Biochemist: How does an antibody grip a surface crowded with arginines, where much of the rest is small side chains and exposed backbone? That is the problem at this site on a helix-turn-helix protein from Pseudomonadaceae.

The target is: MTDVTAGSVWQVDIAQLKLANATMRLANQALASDDDAVLSALGFSLAHIRELRRKGGFRSSSIAQNTRTINSLQIKEPAHAH

The starting Fv is: VH: QVQLQESGPGLVKPSETLSLTCTVSGFSISDDDWHWVRQAPGKGLEWLGVIDGDGFTYYNTPFTSRLTISVDTSKNQFSLKLSSVTAADTAVYYCAREYFEGFDHWGQGTLVTVSS VL: EIVLTQSPDFQSVTPKEKVTITCRASQSVESLLHWYQQKPDQSPKLLIKHASVLQSGIPSRFSGSGSGTDFTLTINSLEAEDAATYYCQQHYEFPLTFGQGTKLEIK

The predicted pose of the binder on its target:
């Protein structure tokens, strides 16, 4: 049974996934431009920054998985989400 | 030093399946996202899809029913199968490595001709 | 799907002159726009990532600018070896898409 509370949980999940994607994209941009100040402001430690540089940043596949989940959740009731 | 090399038959008959393998050396396939891109003669670049080391895939919309990309981490290879091919699938096929969202390494490309 | 439209499709350019190629996206791609060079019978080569980050080994006469929907690749003093086709590519969302290409010839 779905109700208003279940719909509210789904909207929080969508917002959290969108934030995660935006954070990963901003981090990748900062890594590519050697902007450690942005990375520190996002909360990444120096050790984490070094690891991300070695691996080439956050993977596009991770962002794509989140986007697939967001799209799946939005298809159910996108018009009522105002 | 990272190197990518495409291999597979250069001639495929219409309605059959085009099958290619990209062999990766100098880097572990588990660490990155790996792409297939094609280019019909005299035309532009067309993105086909991506696979990661865990087997996650995403295919370009026109290919979702015909395309399969797979990975074999023990051989450090990833592969493309495109079913039900026509002359429109004649192209140079490239494999590519994604690093910081750009395709920084490409294979040399292999021409696949679809012809009777 | 994000459509990338390059301009011009073709340009014949005198050596040493400045060349400007544009790429317009049908919706914002933020800074997730890359430029590739492809010479005849060769694989594409990455020139610029994230709109403006010049890749290692690429001559400094190449530069990129823009964000959102409007992007520019500039070759400041064209060399004969720059005769090639240039592609923009967005990595903002799947499916990934390329511009239609801009062919530069030297005259």
């Amino acid at each position: 049974m779905t109700d208003v509370t279940a719909g509210s949980v789904w909207q929080v999940d969508i917002a959290q996934l969108k934030l995660a994607n935006a954070t990963m994209r901003l981090a990748n941009q900062a890594l590519a431009s050697d902007d450690d100040a942005v990375l520190s402001a996002l909360g990444f430690s120096l050790a984490h920054i070094r690891e991300l540089r070695r691996k080439g940043g956050f993977r596009s596949s991770s962002i794509a998985q989140n986007t697939r989940t967001i799209n799946s959740l939005q298809i159910k009731e996108p018009a009522h989400a105002h | 030093q990272v190197q990518l090399q495409e291999s597979g038959p250069g001639l495929v008959k219409p309605s059959e399946t085009l099958s290619l393998t990209c062999t990766v050396s100098g880097f572990s396939i588990s660490d990155d996202d790996w792409h297939w891109v094609r280019q019909a003669p005299g035309k532009g670049l067309e993105w086909l899809g991506v696979i990661d080391g865990d087997g996650f895939t995403y295919y370009n919309t026109p290919f979702t029913s015909r395309l399969t990309i797979s990975v074999d981490t023990s051989k450090n290879q990833f592969s493309l199968k495109l079913s039900s091919v026509t002359a429109a699938d004649t192209a140079v096929y490239y494999c590519a490595r994604e690093y910081f969202e750009g395709f920084d390494h490409w294979g040399q490309g292999t021409l696949v001709t679809v012809s009777s | 799907e994000i459509v990338l439209t390059q301009s011009p499709d073709f340009q014949s350019v005198t050596p040493k002159e400045k060349v400007t190629i544009t790429c317009r996206a049908s919706q914002s791609v933020e800074s997730l726009l890359h430029w590739y060079q492809q010479k005849p019978d060769q694989s594409p080569k990455l020139l610029i990532k994230h709109a403006s980050v010049l890749q290692s080994g690429i001559p400094s006469r190449f530069s990129g600018s823009g964000s959102g929907t409007d992007f520019t690749l500039t070759i400041n003093s064209l060399e004969a070896e720059d005769a090639a086709t240039y592609y923009c590519q967005q990595h903002y969302e799947f499916p990934l898409t390329f511009g239609q290409g801009t062919k530069l010839e030297i005259k």

Structural biologist: Every structure and binding effect here comes from computed models of the complex, not from measurement. Numbering runs sequentially along each chain, without an antibody scheme. Each variant is compared with the current lead, initially the starting Fv.

Biochemist: What does heavy-chain Gly53→Asp do in CDR-H2?

Structural biologist: The glycine only grazes target Arg59. The edit is expected to make little difference and is not kept. Aspartate forms a salt bridge with that arginine, but the cost of shedding water may cancel the gain.

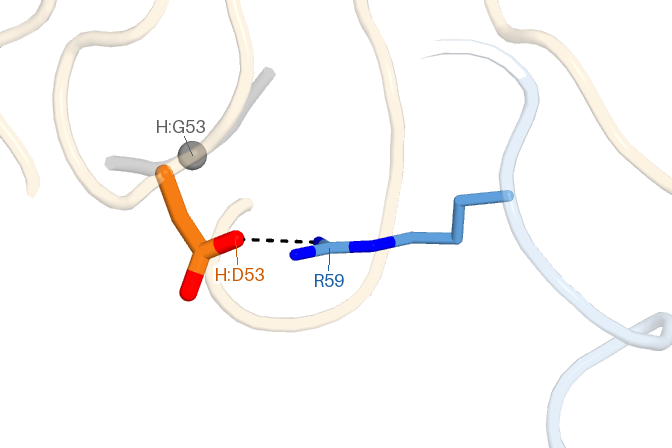
Heavy-chain Gly53→Asp beside target Arg59, with the old residue gray, the new one orange and the target blue. Throughout, dashed lines are the polar contacts of just the one model drawn; only those that persist from model to model count as bonds in the text.

Biochemist: And heavy-chain Ser30→Arg, in CDR-H1?

Structural biologist: The serine's backbone hydrogen-bonds to target Arg59. Predicted binding stays about level. Arginine retains only a glancing contact, which suggests that the bond contributes little.

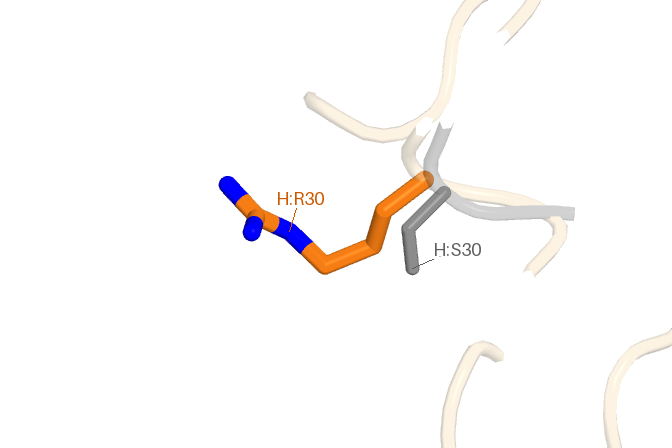
The site of heavy-chain Ser30→Arg, with no target residue close enough to draw.

Biochemist: What about heavy-chain Tyr99→Asp, in CDR-H3?

Structural biologist: The tyrosine hydrogen-bonds to the backbone of target Arg53 and lies against target Lys55 and Gly56. Replacing it is expected to hurt. Aspartate just brushes target Gly56, and a complementary charge apparently cannot replace the ring's reach and surface.

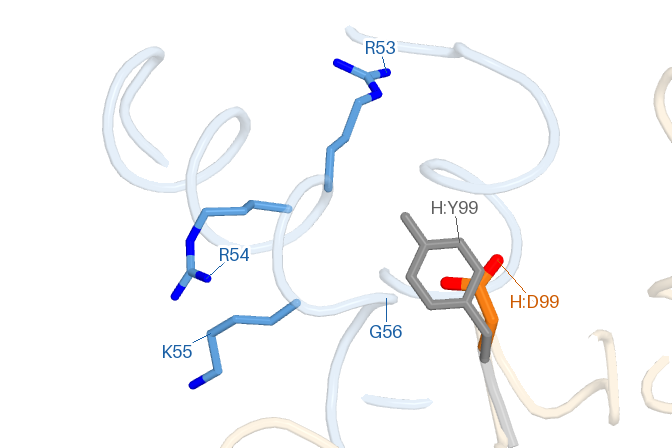
Heavy-chain Tyr99→Asp with target Arg53, Arg54, Lys55 and Gly56.

Biochemist: How does heavy-chain Thr57→Trp fare?

Structural biologist: This CDR-H2 threonine bonds through its backbone to target Arg68. Tryptophan is expected to hurt. The hydrogen bond survives, so the contacts do not explain the loss.

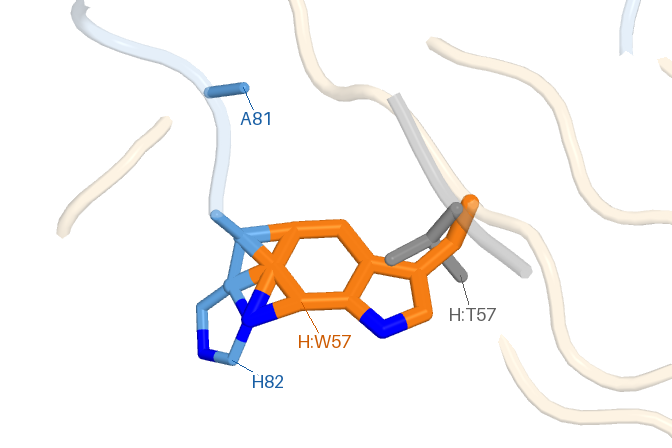
Heavy-chain Thr57→Trp with target Ala81 and His82.

Biochemist: What happens with heavy-chain Gly53→Ala?

Structural biologist: The glycine sits just within reach of target Arg59, and the edit is expected to be neutral. Alanine makes no lasting contact, so its methyl group probably has nothing to bury against.

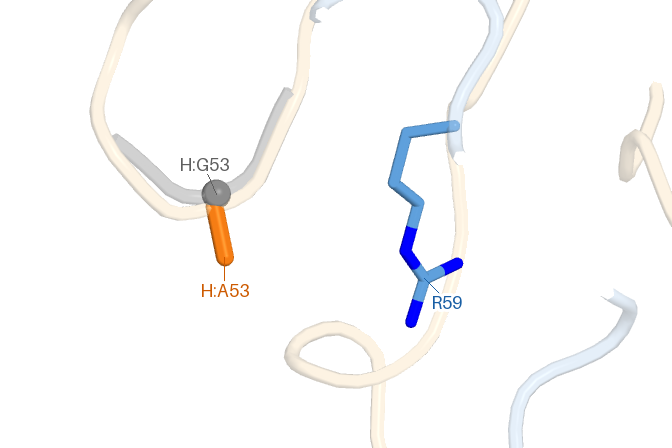
Heavy-chain Gly53→Ala near target Arg59.

Biochemist: What about reversing a charge with heavy-chain Glu101→Arg?

Structural biologist: This CDR-H3 glutamate rests against target Asn28 and hydrogen-bonds to it. The reversal is expected to hurt. The arginine cannot be placed reliably, so any explanation is tentative, but a longer, positive side chain may suit this basic surface poorly.

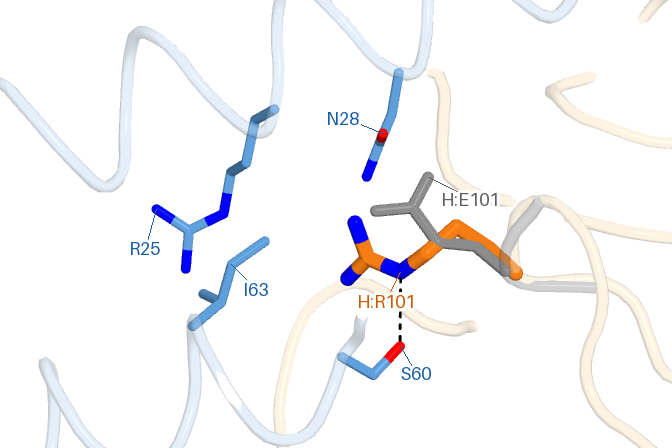
Heavy-chain Glu101→Arg among target Arg25, Asn28, Ser60 and Ile63.

Biochemist: And heavy-chain Asp33→Ala, in CDR-H1?

Structural biologist: The aspartate hydrogen-bonds to the backbone of target Ser60 and Ser61, and also bonds to and presses against the latter's side chain. Trimming it is expected to hurt. Alanine has no steady contact, and the interface shifts. Heavy-chain Phe56 loses target Ala64 and heavy-chain Thr57 loses its bond to target Arg68, while heavy-chain Asp31 and Tyr58 pick up target Arg54 and Arg68, respectively. Those gains seem not to offset the gap beside the serines.

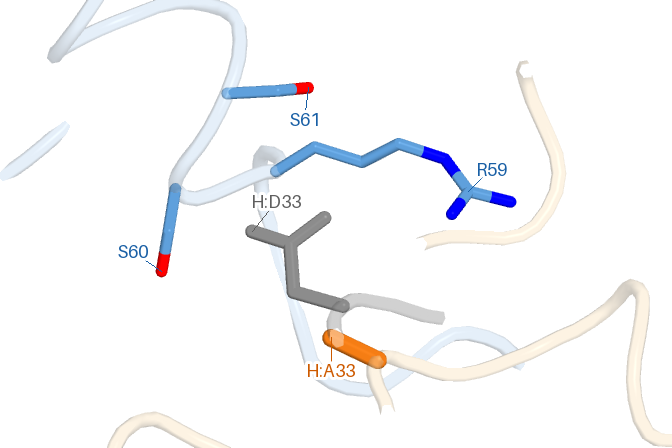
Heavy-chain Asp33→Ala with target Arg59, Ser60 and Ser61.

Biochemist: Next door, what does heavy-chain Asp32→Tyr do?

Structural biologist: That aspartate only skims target Lys55 and Arg59. The edit is expected to help greatly, and this variant becomes the current lead. Tyrosine lies against target Lys55 and hydrogen-bonds to the backbone of target Arg54. Neighbouring heavy-chain Asp31 also gains salt bridges to both residues and packs against the lysine. The ring probably suits the lysine's hydrocarbon stem, while the adjacent acid pairs with the charges.

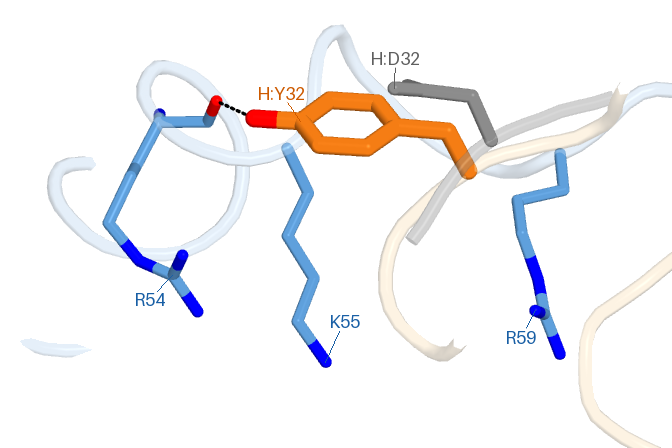
Heavy-chain Asp32→Tyr with target Arg54, Lys55 and Arg59.

Biochemist: On that background, what about heavy-chain Asp33→Glu?

Structural biologist: The aspartate now touches target Arg59 as well as bonding to the two serines. Little change in binding is expected. Glutamate keeps both bonds to the target backbone, which may be why the extra length is tolerated. Light-chain His50 gains target Gln29 while two CDR-H2 packing contacts go, and the current lead keeps aspartate.

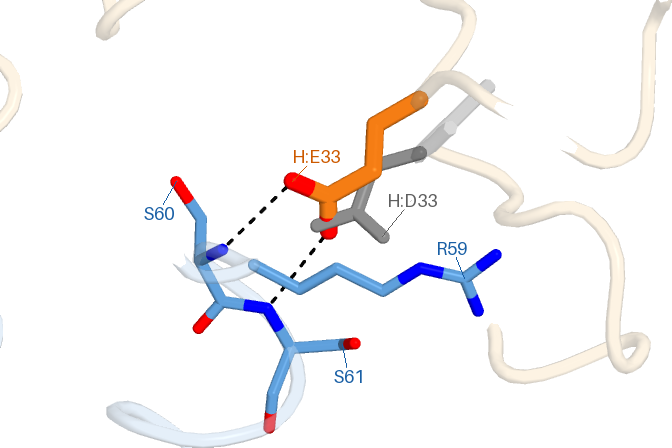
Heavy-chain Asp33→Glu beside target Arg59, Ser60 and Ser61.

Biochemist: How about heavy-chain Asp52→Ser, in CDR-H2?

Structural biologist: Here the aspartate forms a salt bridge with target Arg59, and touches and hydrogen-bonds to target Ser61. The edit is expected neither to help nor to hurt. Serine scarcely reaches target Ser61, but heavy-chain Glu98 gains a bond to the backbone of target Ser60. The lost contacts may be minor or compensated.

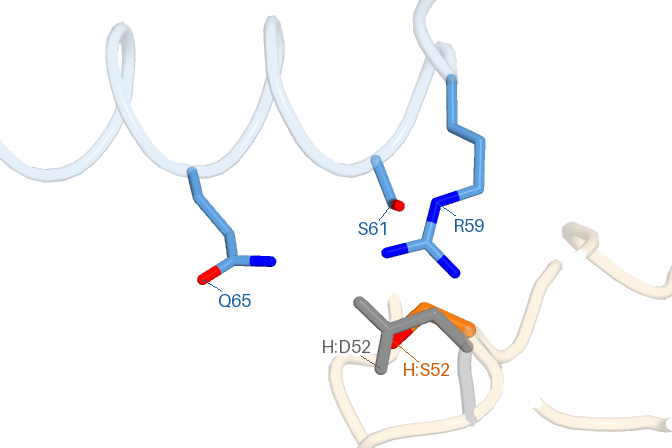
Heavy-chain Asp52→Ser with target Arg59, Ser61 and Gln65.

Biochemist: What comes of heavy-chain Phe100→Ile, in CDR-H3?

Structural biologist: The phenylalanine sits against target Leu31, Gly56 and Gly57, with a backbone-to-backbone hydrogen bond to that Gly56. Isoleucine is expected to help, and it joins heavy-chain Tyr32 in the current lead. It keeps the bond and the packing at target Leu31 and Gly56, and trades target Gly57 for Asn28 and Ala32. A compact, branched side chain probably fits this helix face better than a flat ring. Elsewhere, heavy-chain Glu98 gains the bond to target Ser60's backbone and light-chain His50 meets target Gln29, although target Lys55 loses its salt bridge to heavy-chain Asp31 and its contact with heavy-chain Tyr99.

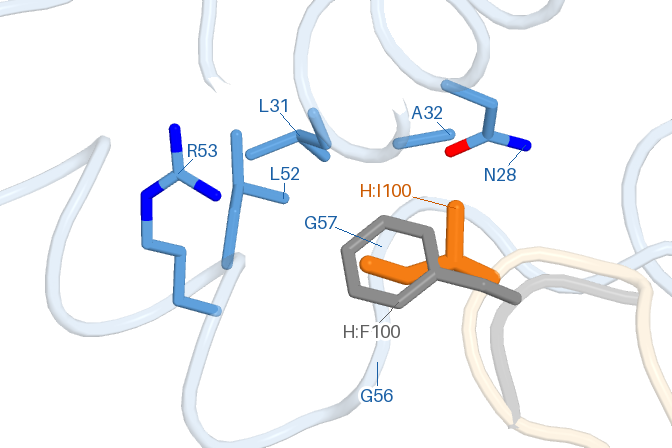
Heavy-chain Phe100→Ile among target residues including Asn28, Leu31, Ala32, Gly56 and Gly57.

Biochemist: And heavy-chain Asp52→Asn?

Structural biologist: In the current lead, the aspartate touches and hydrogen-bonds to target Ser61. Predicted binding holds steady. Asparagine makes the same contacts and, like serine earlier, suggests that the charge is dispensable.

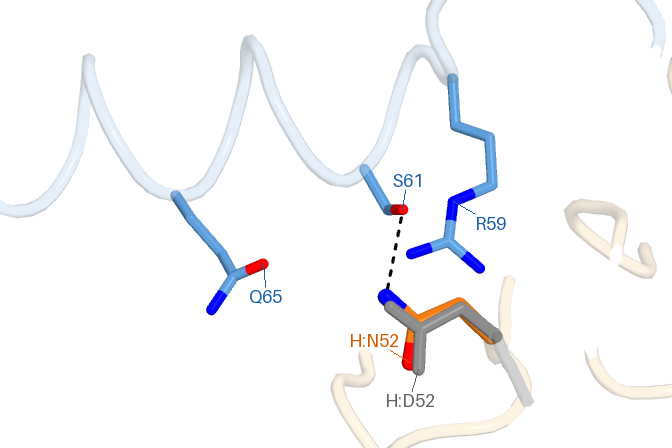
Heavy-chain Asp52→Asn near target Arg59, Ser61 and Gln65.

Biochemist: What does heavy-chain Glu98→His do?

Structural biologist: This CDR-H3 glutamate hydrogen-bonds to both the backbone and the side chain of target Ser60. Histidine is expected to hurt badly. It hardly meets that serine, probably because a rigid ring cannot reproduce the carboxylate's two-point hold. Heavy-chain Asp33 picks up a bond to the serine but loses its packing against target Ser61, and heavy-chain Asp31 slips off target Lys55.

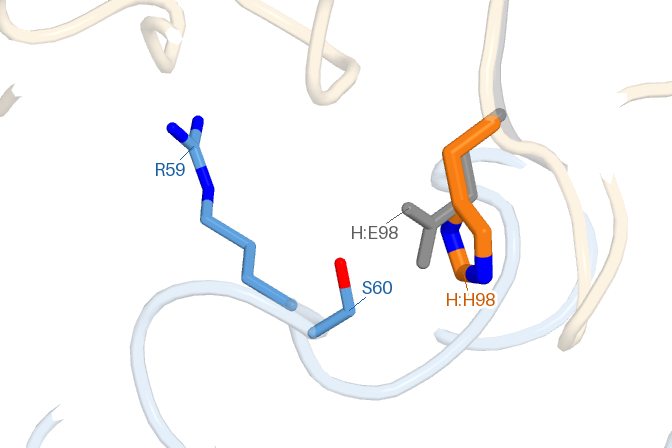
Heavy-chain Glu98→His with target Arg59 and Ser60.

Biochemist: Further along that loop, what about heavy-chain Gly102→Tyr?

Structural biologist: The glycine has no stable contact with the target, and no real effect is expected. Tyrosine finds no partner either, so its bulk presumably stays outside the interface. Light-chain Val53 merely shifts from target Ala32 to Ser33.

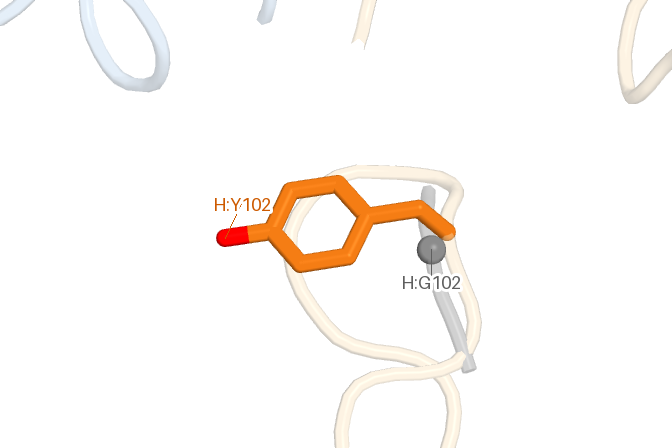
The site of heavy-chain Gly102→Tyr, with no target residue near enough to show.

Biochemist: How does heavy-chain Tyr99→Gln compare with the current lead?

Structural biologist: The tyrosine now rests on target Arg53 and Gly56, still bonding to the arginine's backbone. This edit is expected to hurt. Glutamine preserves the hydrogen bond but loses the packing, even as heavy-chain Tyr32 picks up target Gly56. Together with the aspartate variant, that points to the ring's contact surface as the valuable part.

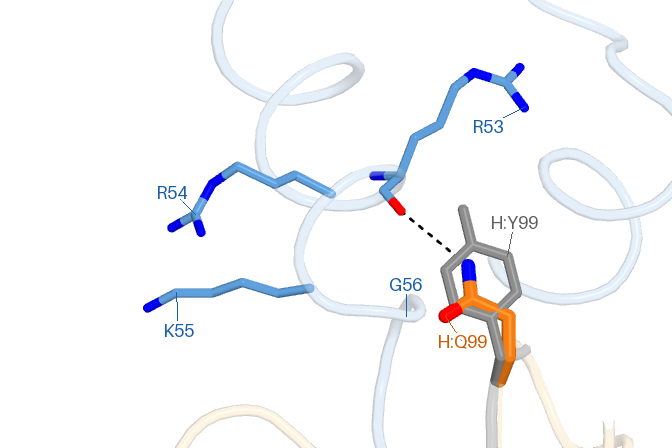
Heavy-chain Tyr99→Gln beside target Arg53, Arg54, Lys55 and Gly56.

Biochemist: What happens with heavy-chain Asp33→Leu?

Structural biologist: The aspartate has its hydrogen bonds to the target serines and packs against target Arg59 and Ser61. The swap is expected to be roughly neutral, so aspartate stays. Leucine keeps the packing without the bonds, and target Ser60 also loses one bond each to heavy-chain Glu98 and light-chain His91. With glutamate and leucine tolerated but alanine not, filling the space may matter more than charge, though the three variants have different backgrounds.

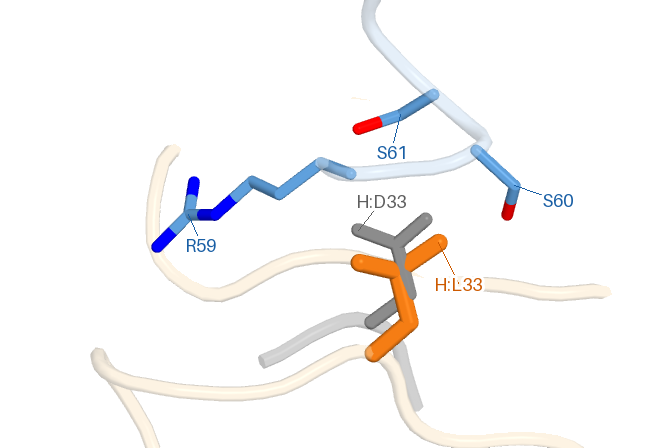
Heavy-chain Asp33→Leu with target Arg59, Ser60 and Ser61.

Biochemist: And light-chain Glu30→Met, in CDR-L1?

Structural biologist: The glutamate makes only marginal contact with target Arg25. Binding is expected to remain much the same. Methionine settles on no target residue, which suggests a peripheral position.

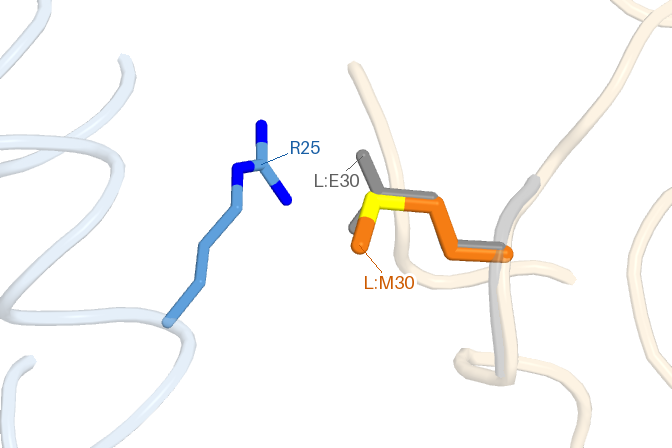
Light-chain Glu30→Met near target Arg25.

Biochemist: What does heavy-chain Gly53→Asp do on the current lead?

Structural biologist: The glycine still just brushes target Arg59, and again the edit is expected to make no appreciable difference. The salt bridge forms as before, perhaps too exposed to water to add much, and glycine stays.

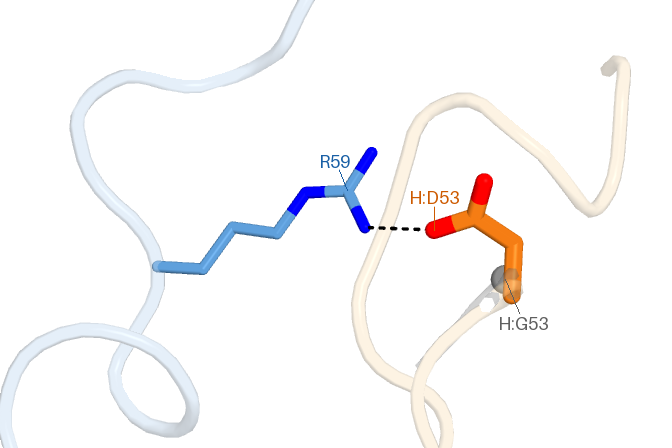
Heavy-chain Gly53→Asp with target Arg59.

Biochemist: Which design comes out best overall?

Structural biologist: The one carrying heavy-chain Asp32→Tyr and Phe100→Ile. Together they are expected to help greatly relative to the start, and the interface is modelled with confidence.

Its sequence is: VH: QVQLQESGPGLVKPSETLSLTCTVSGFSISDYDWHWVRQAPGKGLEWLGVIDGDGFTYYNTPFTSRLTISVDTSKNQFSLKLSSVTAADTAVYYCAREYIEGFDHWGQGTLVTVSS VL: EIVLTQSPDFQSVTPKEKVTITCRASQSVESLLHWYQQKPDQSPKLLIKHASVLQSGIPSRFSGSGSGTDFTLTINSLEAEDAATYYCQQHYEFPLTFGQGTKLEIK

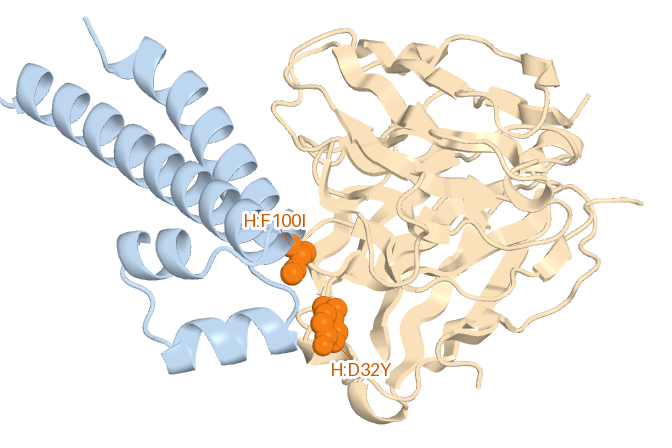
The whole final complex, with the target pale blue, the binder pale orange and the side chains from heavy-chain Asp32→Tyr and Phe100→Ile as orange spheres.

Biochemist: So what does this target want from a binder?

Structural biologist: The predictions favor close packing combined with hydrogen bonds to the target's backbone. That means tyrosines at heavy-chain positions 32 and 99, lying along target Arg53 to Gly56, and a branched hydrophobic residue, heavy-chain Ile100, between target Gly56 and the helix bearing Leu31. They also favor glutamates with specific polar partners: heavy-chain Glu98 at target Ser60 above all, and heavy-chain Glu101 at target Asn28, although each is compared with only one alternative. Heavy-chain position 33 seems to need enough side chain to reach target Arg59 to Ser61, whether acidic or not.

Around that core, heavy-chain Phe56 and Tyr58 lie against target Arg68, light-chain Tyr92 meets target Arg25, and light-chain His91 and Phe94 meet target Ser60, though no variant tests them. Heavy-chain positions 30, 52, 53 and 102 and light-chain position 30 tolerate the edits tried, without predicted gain.

The predictions argue against removing the ring from heavy-chain Tyr99, and against heavy-chain Ala33, Trp57, His98 or Arg101. Nor do they reward adding acids simply because the target is basic. An extra salt bridge to target Arg59 brings no expected benefit, while the largest predicted gain comes from replacing an aspartate with a tyrosine.